A minibinder against Burkholderia acyl carrier protein

The target is acyl carrier protein from Burkholderia: MVDLEKRVVEFIRKKSGFSVSFMVDEITENTDLDLDLNFDDCEVEELMREYSVEFNVDMSRFDIKKYYPEDDSSFFDLINPFKKKVIHRVPDLNVRMLIASAKAGRWLYD

The starting design is a 72-residue minibinder: SIIYNLPDYVVDSAAMHIMKLKRAKGIYLPKKERKILKKIVRKALIKTAKETGETDFKKLVKIFKERVKAAQ

This is the structural model for those sequences.
């Protein structure tokens, strides 16, 4: 039996783009879907729908806007990526969260 | 490909480094800001490639990261 952690990692690898090997050495439980794998909000929504079916996970509590909040930045702030901006606390979305939720049968991070 | 036409995944990798630095300080960059960041990063990578003569994409991104670190 392939353990659940390995199954979730492999699932994410198959859904990742061709260039994932350029971006990361390997996918681990600490891998961030946004910052390491370059998934945008639409890609995460599709991934989570497929993940729900594959691992029988109740995703009713999952809210994409929690991890990809609406774009509210002023244009002036955008022209200098090194300027300090207003702190906007956004939780991480990493592989460990998908593994834990697959083990529980429901999304754990509401 | 020619260094003036860098693949998107090279630019993305370098831009993700900046996003990680900002995220460590509690700053989230939404989509519109990321698009602008990637345009700035593309220009910086091309400049770095011209200044160093580096043509290997992994090494180019590494040099970029070192320069960003030195500028902080």

Every structure and binding outcome described here is a computed prediction, with no measurement behind it.

The first design changes phenylalanine 57 to glutamate, in the binder's third helix, and scores about level with the starting design. The phenylalanine lies against target Phe22, and the glutamate keeps that contact, presumably through its methylene groups. An aromatic ring therefore seems dispensable here. The starting design remains the reference, the best design so far, on which each new one is built and against which it is judged.

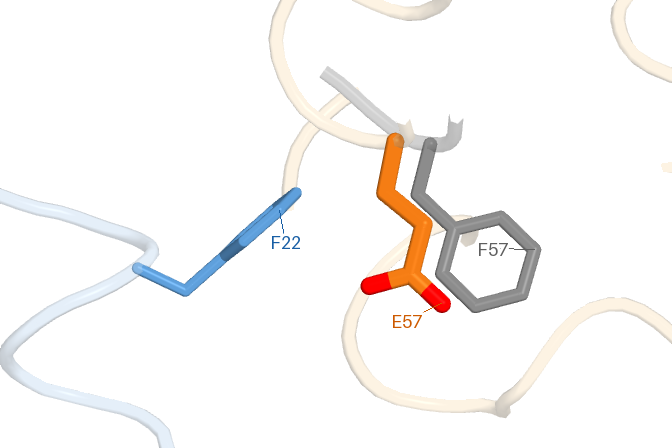
Binder phenylalanine 57 to glutamate beside target Phe22, with the old side chain in gray, the new one in orange and the target in blue. Here and below, any dashes link polar atoms that lie close in one sampled model; some don't hold up in repeat predictions, and the text doesn't count them.

Changing lysine 32 to aspartate in the second helix and lysine 58 to serine in the third is predicted to weaken binding greatly. In the reference, binder Lys32 touches target Asp71 and hydrogen-bonds to it through the backbone, while binder Lys58 rests on target Phe22. The variant cannot be placed reliably on the target. An aspartate may repel Asp71, and a serine may be too short to cover Phe22, but the two effects cannot be separated.

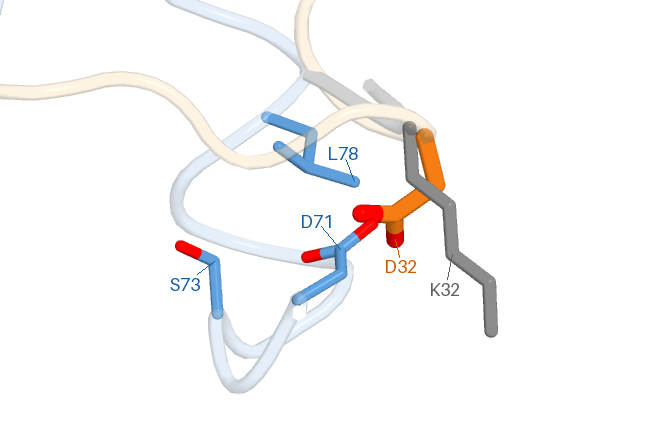
Binder lysine 32 to aspartate, overlaid on the reference pose, with target Asp71, Ser73 and Leu78.

A design with lysine 20 to tyrosine and lysine 22 to glutamate, both in the first helix, scores far below the reference. Binder Lys20 lies across target Leu35 and Asp36 and forms a salt bridge with the latter, whereas binder Lys22 has no consistent partner. The new binding geometry is uncertain. Removing two positive charges and adding a negative one plausibly suits this acidic site poorly, and tyrosine cannot replace the salt bridge.

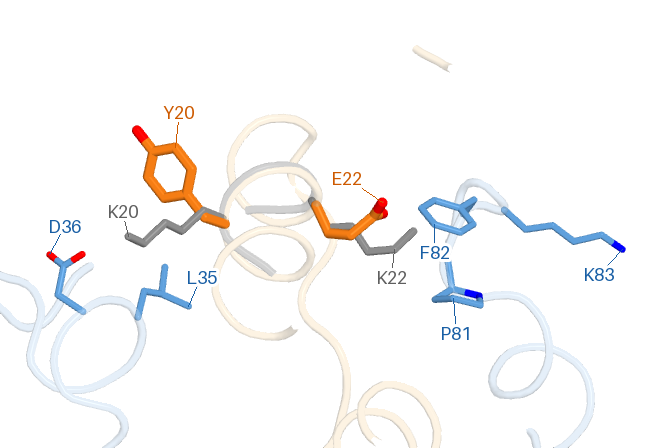
Binder lysine 20 to tyrosine and lysine 22 to glutamate, overlaid on the reference pose, with target Leu35, Asp36, Pro81, Phe82 and Lys83.

Arginine 23 to histidine in the first helix, together with leucine 37 to glutamate in the second, is predicted to weaken binding. Binder Arg23 forms salt bridges with target Asp34 and Asp92, touches Leu35 and Val90, and hydrogen-bonds to the backbone of Val90 and Pro91. No dependable arrangement emerges for the variant, but a shorter, mostly neutral histidine is unlikely to sustain that network. Binder Leu37 has no regular contact with the target, although a charge there could disturb the binder's own fold.

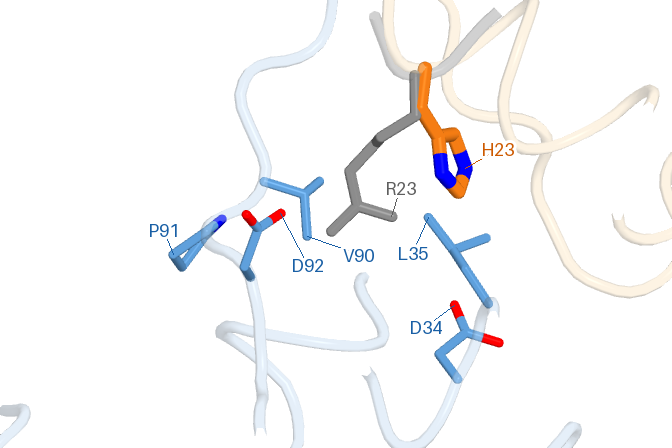
Binder arginine 23 to histidine, overlaid on the reference pose, with target Asp34, Leu35, Val90, Pro91 and Asp92.

With methionine 16 to leucine in the first helix, the design scores far above the reference. The methionine touches target Met23, Leu35, Asp36 and Asn38. Leucine keeps these contacts except the one with Asp36, and binder Tyr9 now also reaches target Phe18. A branched, less flexible side chain may fit this partly nonpolar patch more snugly and lose less freedom on binding. This design becomes the reference, and Leu16 is carried forward.

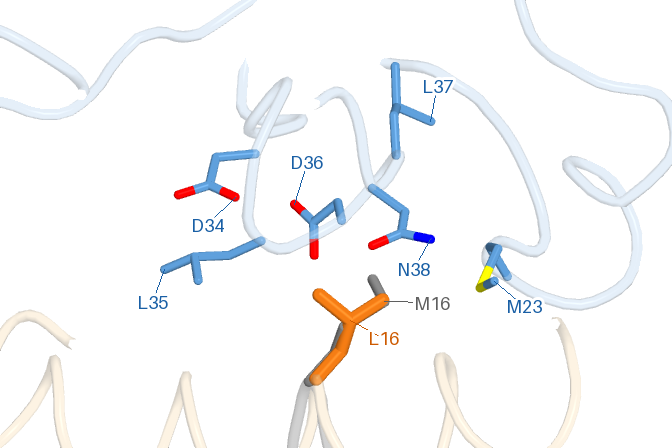
Binder methionine 16 to leucine, with target Met23 and the stretch from Asp34 to Asn38.

Substituting proline 30 to glutamate in the loop before the second helix, and lysine 31 to arginine within that helix, is predicted to weaken binding sharply. Binder Pro30 sits against target Asp71, and binder Lys31 pairs with target Asp41. The variant's position is too uncertain to assign new contacts. Arginine retains the positive charge, so suspicion falls on the glutamate, which could loosen the loop and repel Asp71, though neither substitution is tested alone.

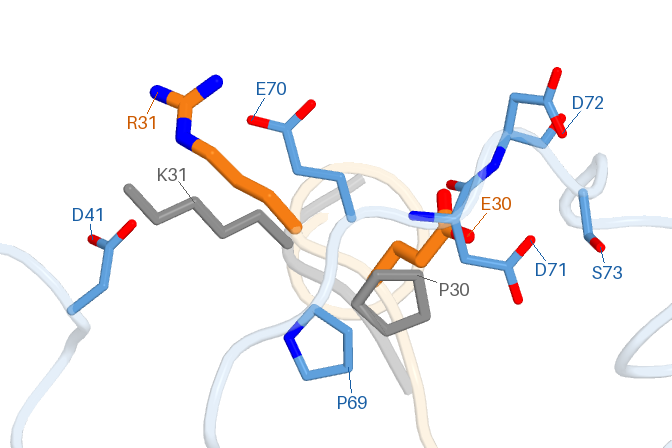
Binder proline 30 to glutamate and lysine 31 to arginine, overlaid on the reference pose, with target Asp41 and the stretch from Pro69 to Ser73.

In the third helix, phenylalanine 57 to methionine and lysine 58 to glutamate give a design that scores below the reference. Both new side chains still touch target Phe22, and binder Ile27 gains a contact with target Val86, but the hydrogen bond from binder Lys58 to the Phe22 backbone disappears. A glutamate side chain cannot donate such a bond. Since position 57 has already tolerated the loss of its ring, the lysine is the likelier source of the decline.

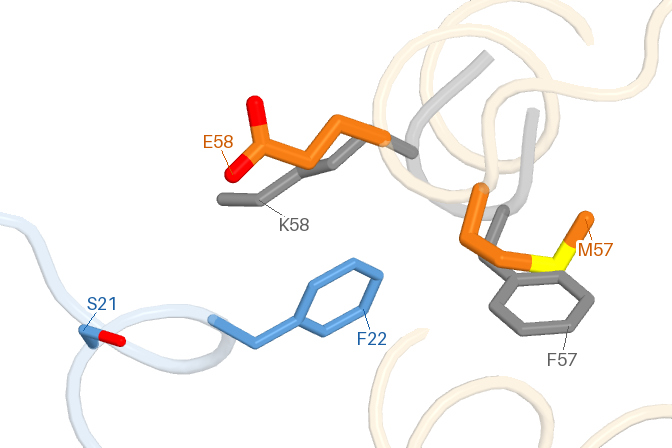
Binder lysine 58 to glutamate and phenylalanine 57 to methionine, with target Ser21 and Phe22.

Lysine 43 to glutamate and lysine 50 to arginine, both in the second helix, are together predicted to strengthen binding. Neither position engages the target consistently before or after, and binder Tyr9 loses its contact with target Phe18, so the contacts do not explain the gain. Both substitutions pass into the new reference.

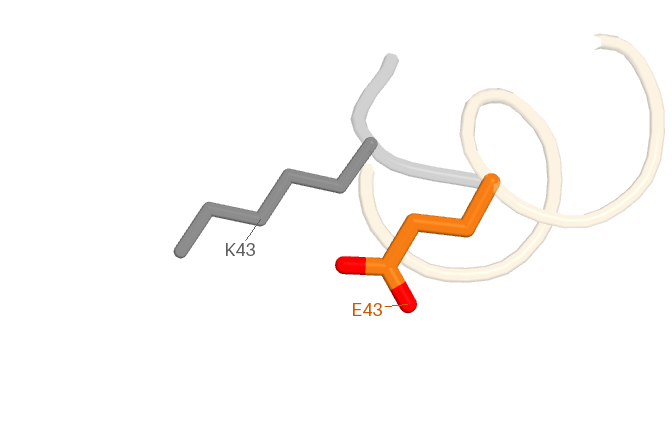
Binder lysine 43 to glutamate, with no target residue near enough to be drawn.

Changing lysine 69 to leucine in the third helix leaves predicted binding essentially unchanged. Neither side chain has a stable partner on the target, so the added nonpolar surface apparently has nothing there to bind. The reference keeps its lysine.

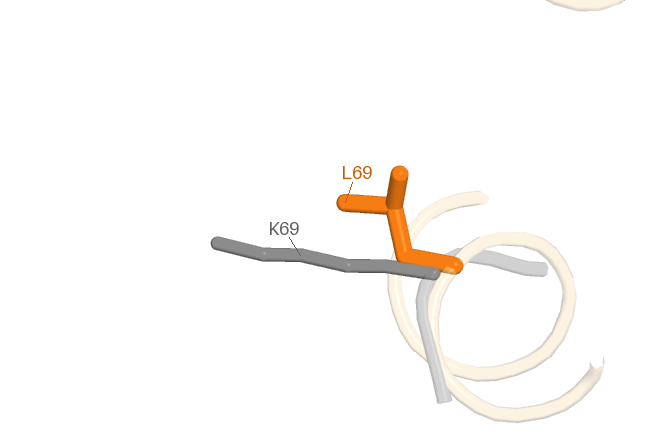
Binder lysine 69 to leucine, with no target residue close enough to appear.

A design combining tyrosine 4 to aspartate, in the N-terminal loop, with glutamate 33 to arginine, in the second helix, scores above the reference. Position 4 makes no lasting contact in either form. Binder Glu33 has a salt bridge to target Lys85, which the arginine gives up without finding another partner. The contacts thus offer no reason for the improvement, although they suggest that this salt bridge is dispensable. The design becomes the reference, with both substitutions retained.

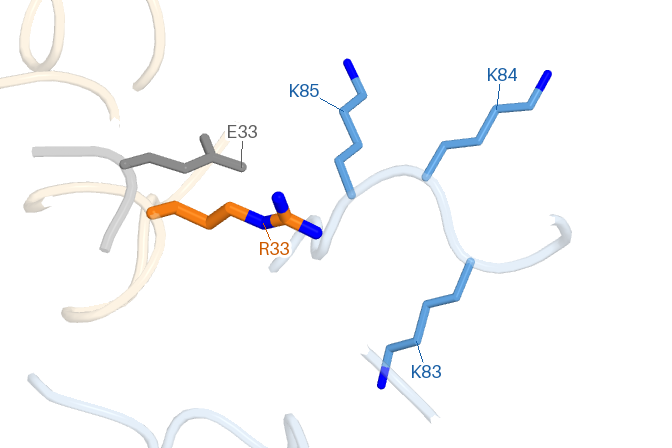
Binder glutamate 33 to arginine, with target Lys83, Lys84 and Lys85.

The single substitution of arginine 34 to tyrosine, in the second helix, is predicted to weaken binding greatly. Binder Arg34 forms a salt bridge with target Asp34, whereas the tyrosine only grazes target Asn38. Elsewhere, binder Lys58 loses its hydrogen bond to the backbone of target Phe22. A neutral ring cannot supply the charge pairing, and the change at Lys58 suggests that the arginine also helps to seat the binder as a whole.

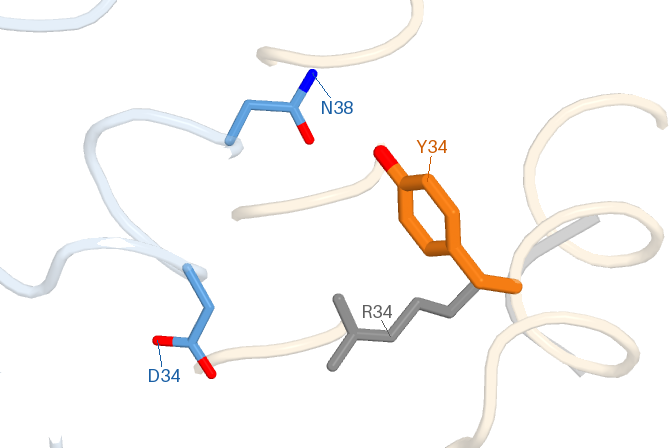
Binder arginine 34 to tyrosine, with target Asp34 and Asn38.

With tyrosine 9 to serine in the first helix and lysine 58 to arginine in the third, the design scores far below the reference. Binder Tyr9 lies against target Ser19 and Phe22, which the small serine scarcely reaches. Binder Arg58 still touches Phe22 but lacks the lysine's hydrogen bonds to the backbone of target Ser21 and Phe22. Binder Val61 also loses contact with Phe22. The enclosure around this target ring appears to open, and either substitution may contribute.

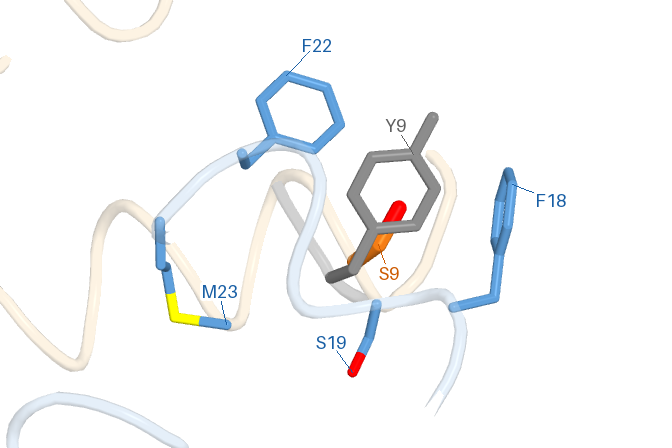
Binder tyrosine 9 to serine, with target Phe18, Ser19, Phe22 and Met23.

Aspartate 12 to asparagine in the first helix, paired with arginine 33 to asparagine in the second, is predicted to weaken binding. Binder Asp12 rests against target Asn38 and hydrogen-bonds to it, while Asn12 makes only a glancing contact. A carboxylate is a stronger hydrogen-bond acceptor than an amide, which may account for the difference. Binder position 33 has no consistent partner in either form, but an indirect effect cannot be excluded.

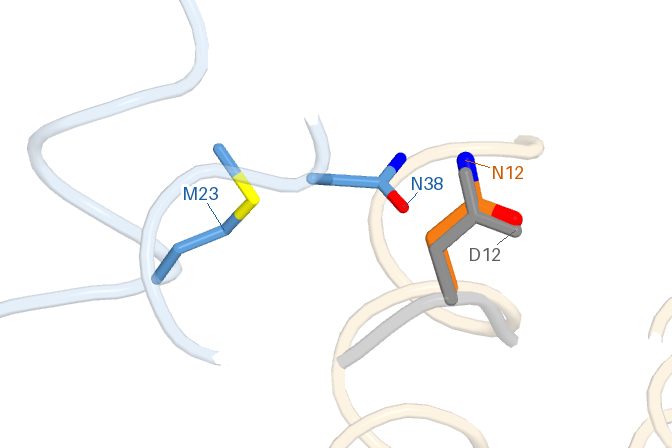
Binder aspartate 12 to asparagine, with target Met23 and Asn38.

A design carrying lysine 20 to arginine in the first helix and lysine 32 to histidine in the second scores on a par with the reference. Binder Arg20 preserves the salt bridge to target Asp36 and the contact with Leu35, and trades packing against Asp36 for a hydrogen bond to the Leu35 backbone. Binder Lys32 has no persistent contact in the current reference, whereas His32 touches target Asp71 and hydrogen-bonds to it through both backbone and side chain. Conserving the charge at position 20 may be sufficient, as the added bonds bring no evident gain. Neither substitution is kept.

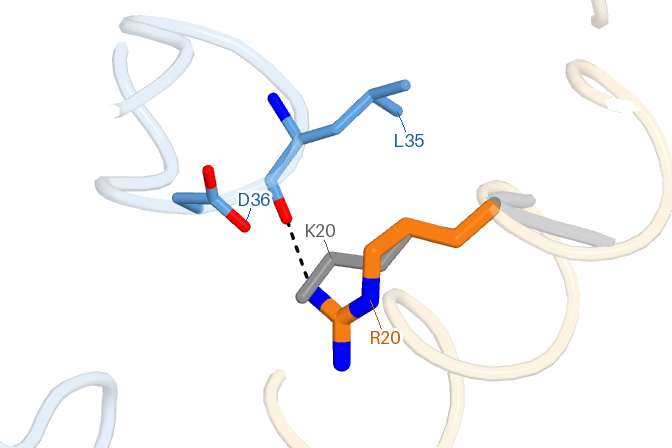
Binder lysine 20 to arginine, with target Leu35 and Asp36.

Lysine 32 to alanine, on its own, makes little difference to predicted binding. Where the lysine has no regular partner, the alanine hydrogen-bonds to target Asp71 through its backbone, which requires no long side chain. The position seems not to need a positive charge, so any harm from the earlier aspartate more likely reflects the added acid than the missing lysine. The reference is unchanged.

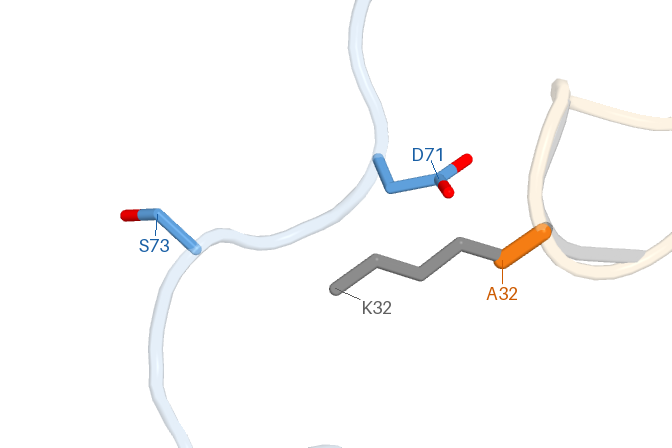
Binder lysine 32 to alanine, with target Asp71 and Ser73.

Changing leucine 16 to phenylalanine in the first helix and proline 30 to asparagine in the following loop gives a design that scores far below the reference. Binder Leu16 fits against target Leu35 and Asn38, and binder Pro30 against target Asp71. The prediction yields no trustworthy complex for the variant. The ring may be too bulky for the space that leucine fills, or the loop may depend on the rigidity of proline, an idea consistent with the earlier glutamate at position 30.

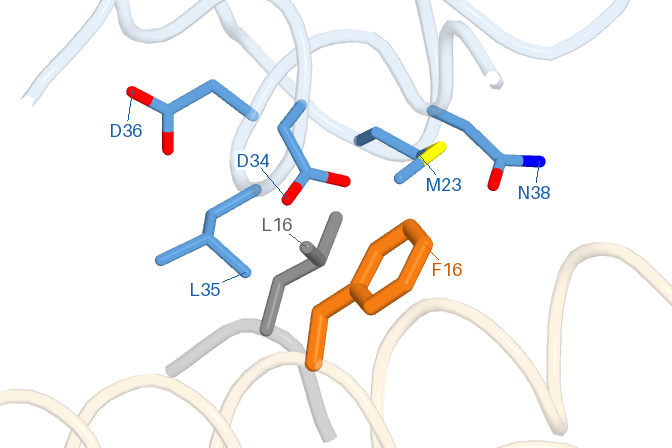
Binder leucine 16 to phenylalanine, with target Met23, Asp34, Leu35, Asp36 and Asn38.

Serine 13 to asparagine in the first helix and arginine 34 to glutamine in the second are predicted to weaken binding severely. In the reference, binder Ser13 lies against target Phe22 and binder Arg34 pairs with target Asp34. How the variant would sit is unresolved. Glutamine, like tyrosine before it, removes the charge at position 34, which could be enough to explain the result, though the larger asparagine might also crowd Phe22.

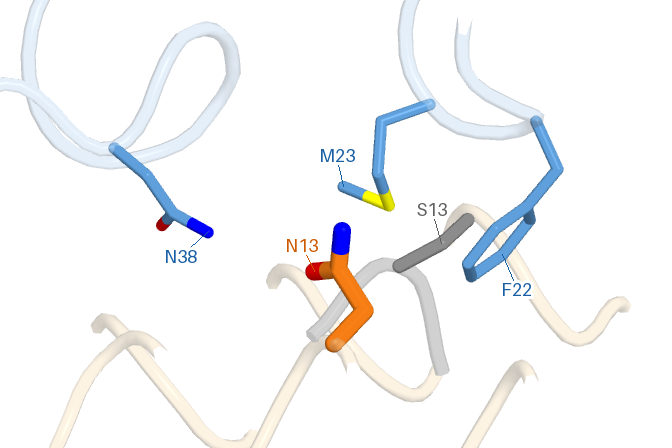
Binder serine 13 to asparagine, with target Phe22, Met23 and Asn38.

The best design overall carries tyrosine 4 to aspartate, methionine 16 to leucine, glutamate 33 to arginine, lysine 43 to glutamate and lysine 50 to arginine. It scores far above the starting design, and its interface is predicted with confidence.

Its sequence is: SIIDNLPDYVVDSAALHIMKLKRAKGIYLPKKRRKILKKIVREALIKTARETGETDFKKLVKIFKERVKAAQ

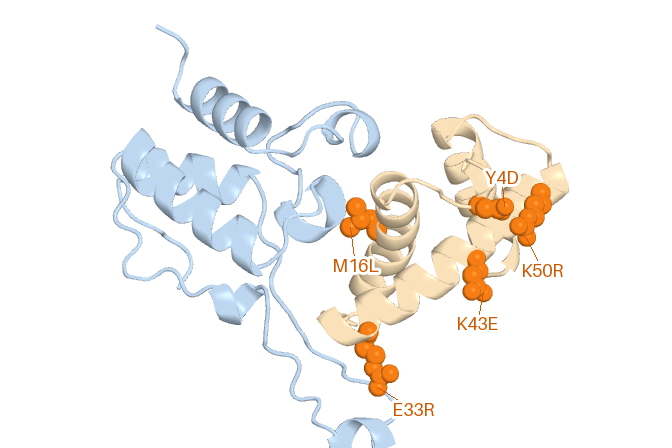
The whole final complex, with the target in pale blue, the binder in pale orange and the side chains that differ from the start as orange spheres.

The predictions favor a binder that meets the target's acidic residues with well-placed positive charges. The clearest case is binder Arg34, paired with target Asp34. Designs with two substitutions also support binder Arg23, which bridges target Asp34 and Asp92, and lysine or arginine at position 20, opposite target Asp36. Binder Lys31 adds a salt bridge to target Asp41, although its individual importance is unknown.

They also favor close packing. Leucine at binder position 16, against target Leu35 and Asn38, gives the only gain traceable to a single substitution. Target Phe22 is surrounded by binder Tyr9, Val10, Ser13, Phe57, Lys58 and Val61. The preferred pattern there appears to be a large ring at 9, a small residue at 13 and a lysine at 58 that reaches the target backbone. Binder Asp12 beside target Asn38 and binder Pro30 beside target Asp71 also seem worth preserving.

The changes to avoid, on these predictions, are neutral residues at binder positions 20, 23 and especially 34, new acids near target Asp71, extra bulk at 16 and a thinner enclosure around target Phe22, with the caution that most of these are seen only in combination. Binder positions 57 and 69 tolerate the single substitutions tried, and position 32 accepts alanine or histidine. The substitutions at 4, 33, 43 and 50 improve predicted binding as pairs, for reasons the contacts do not reveal.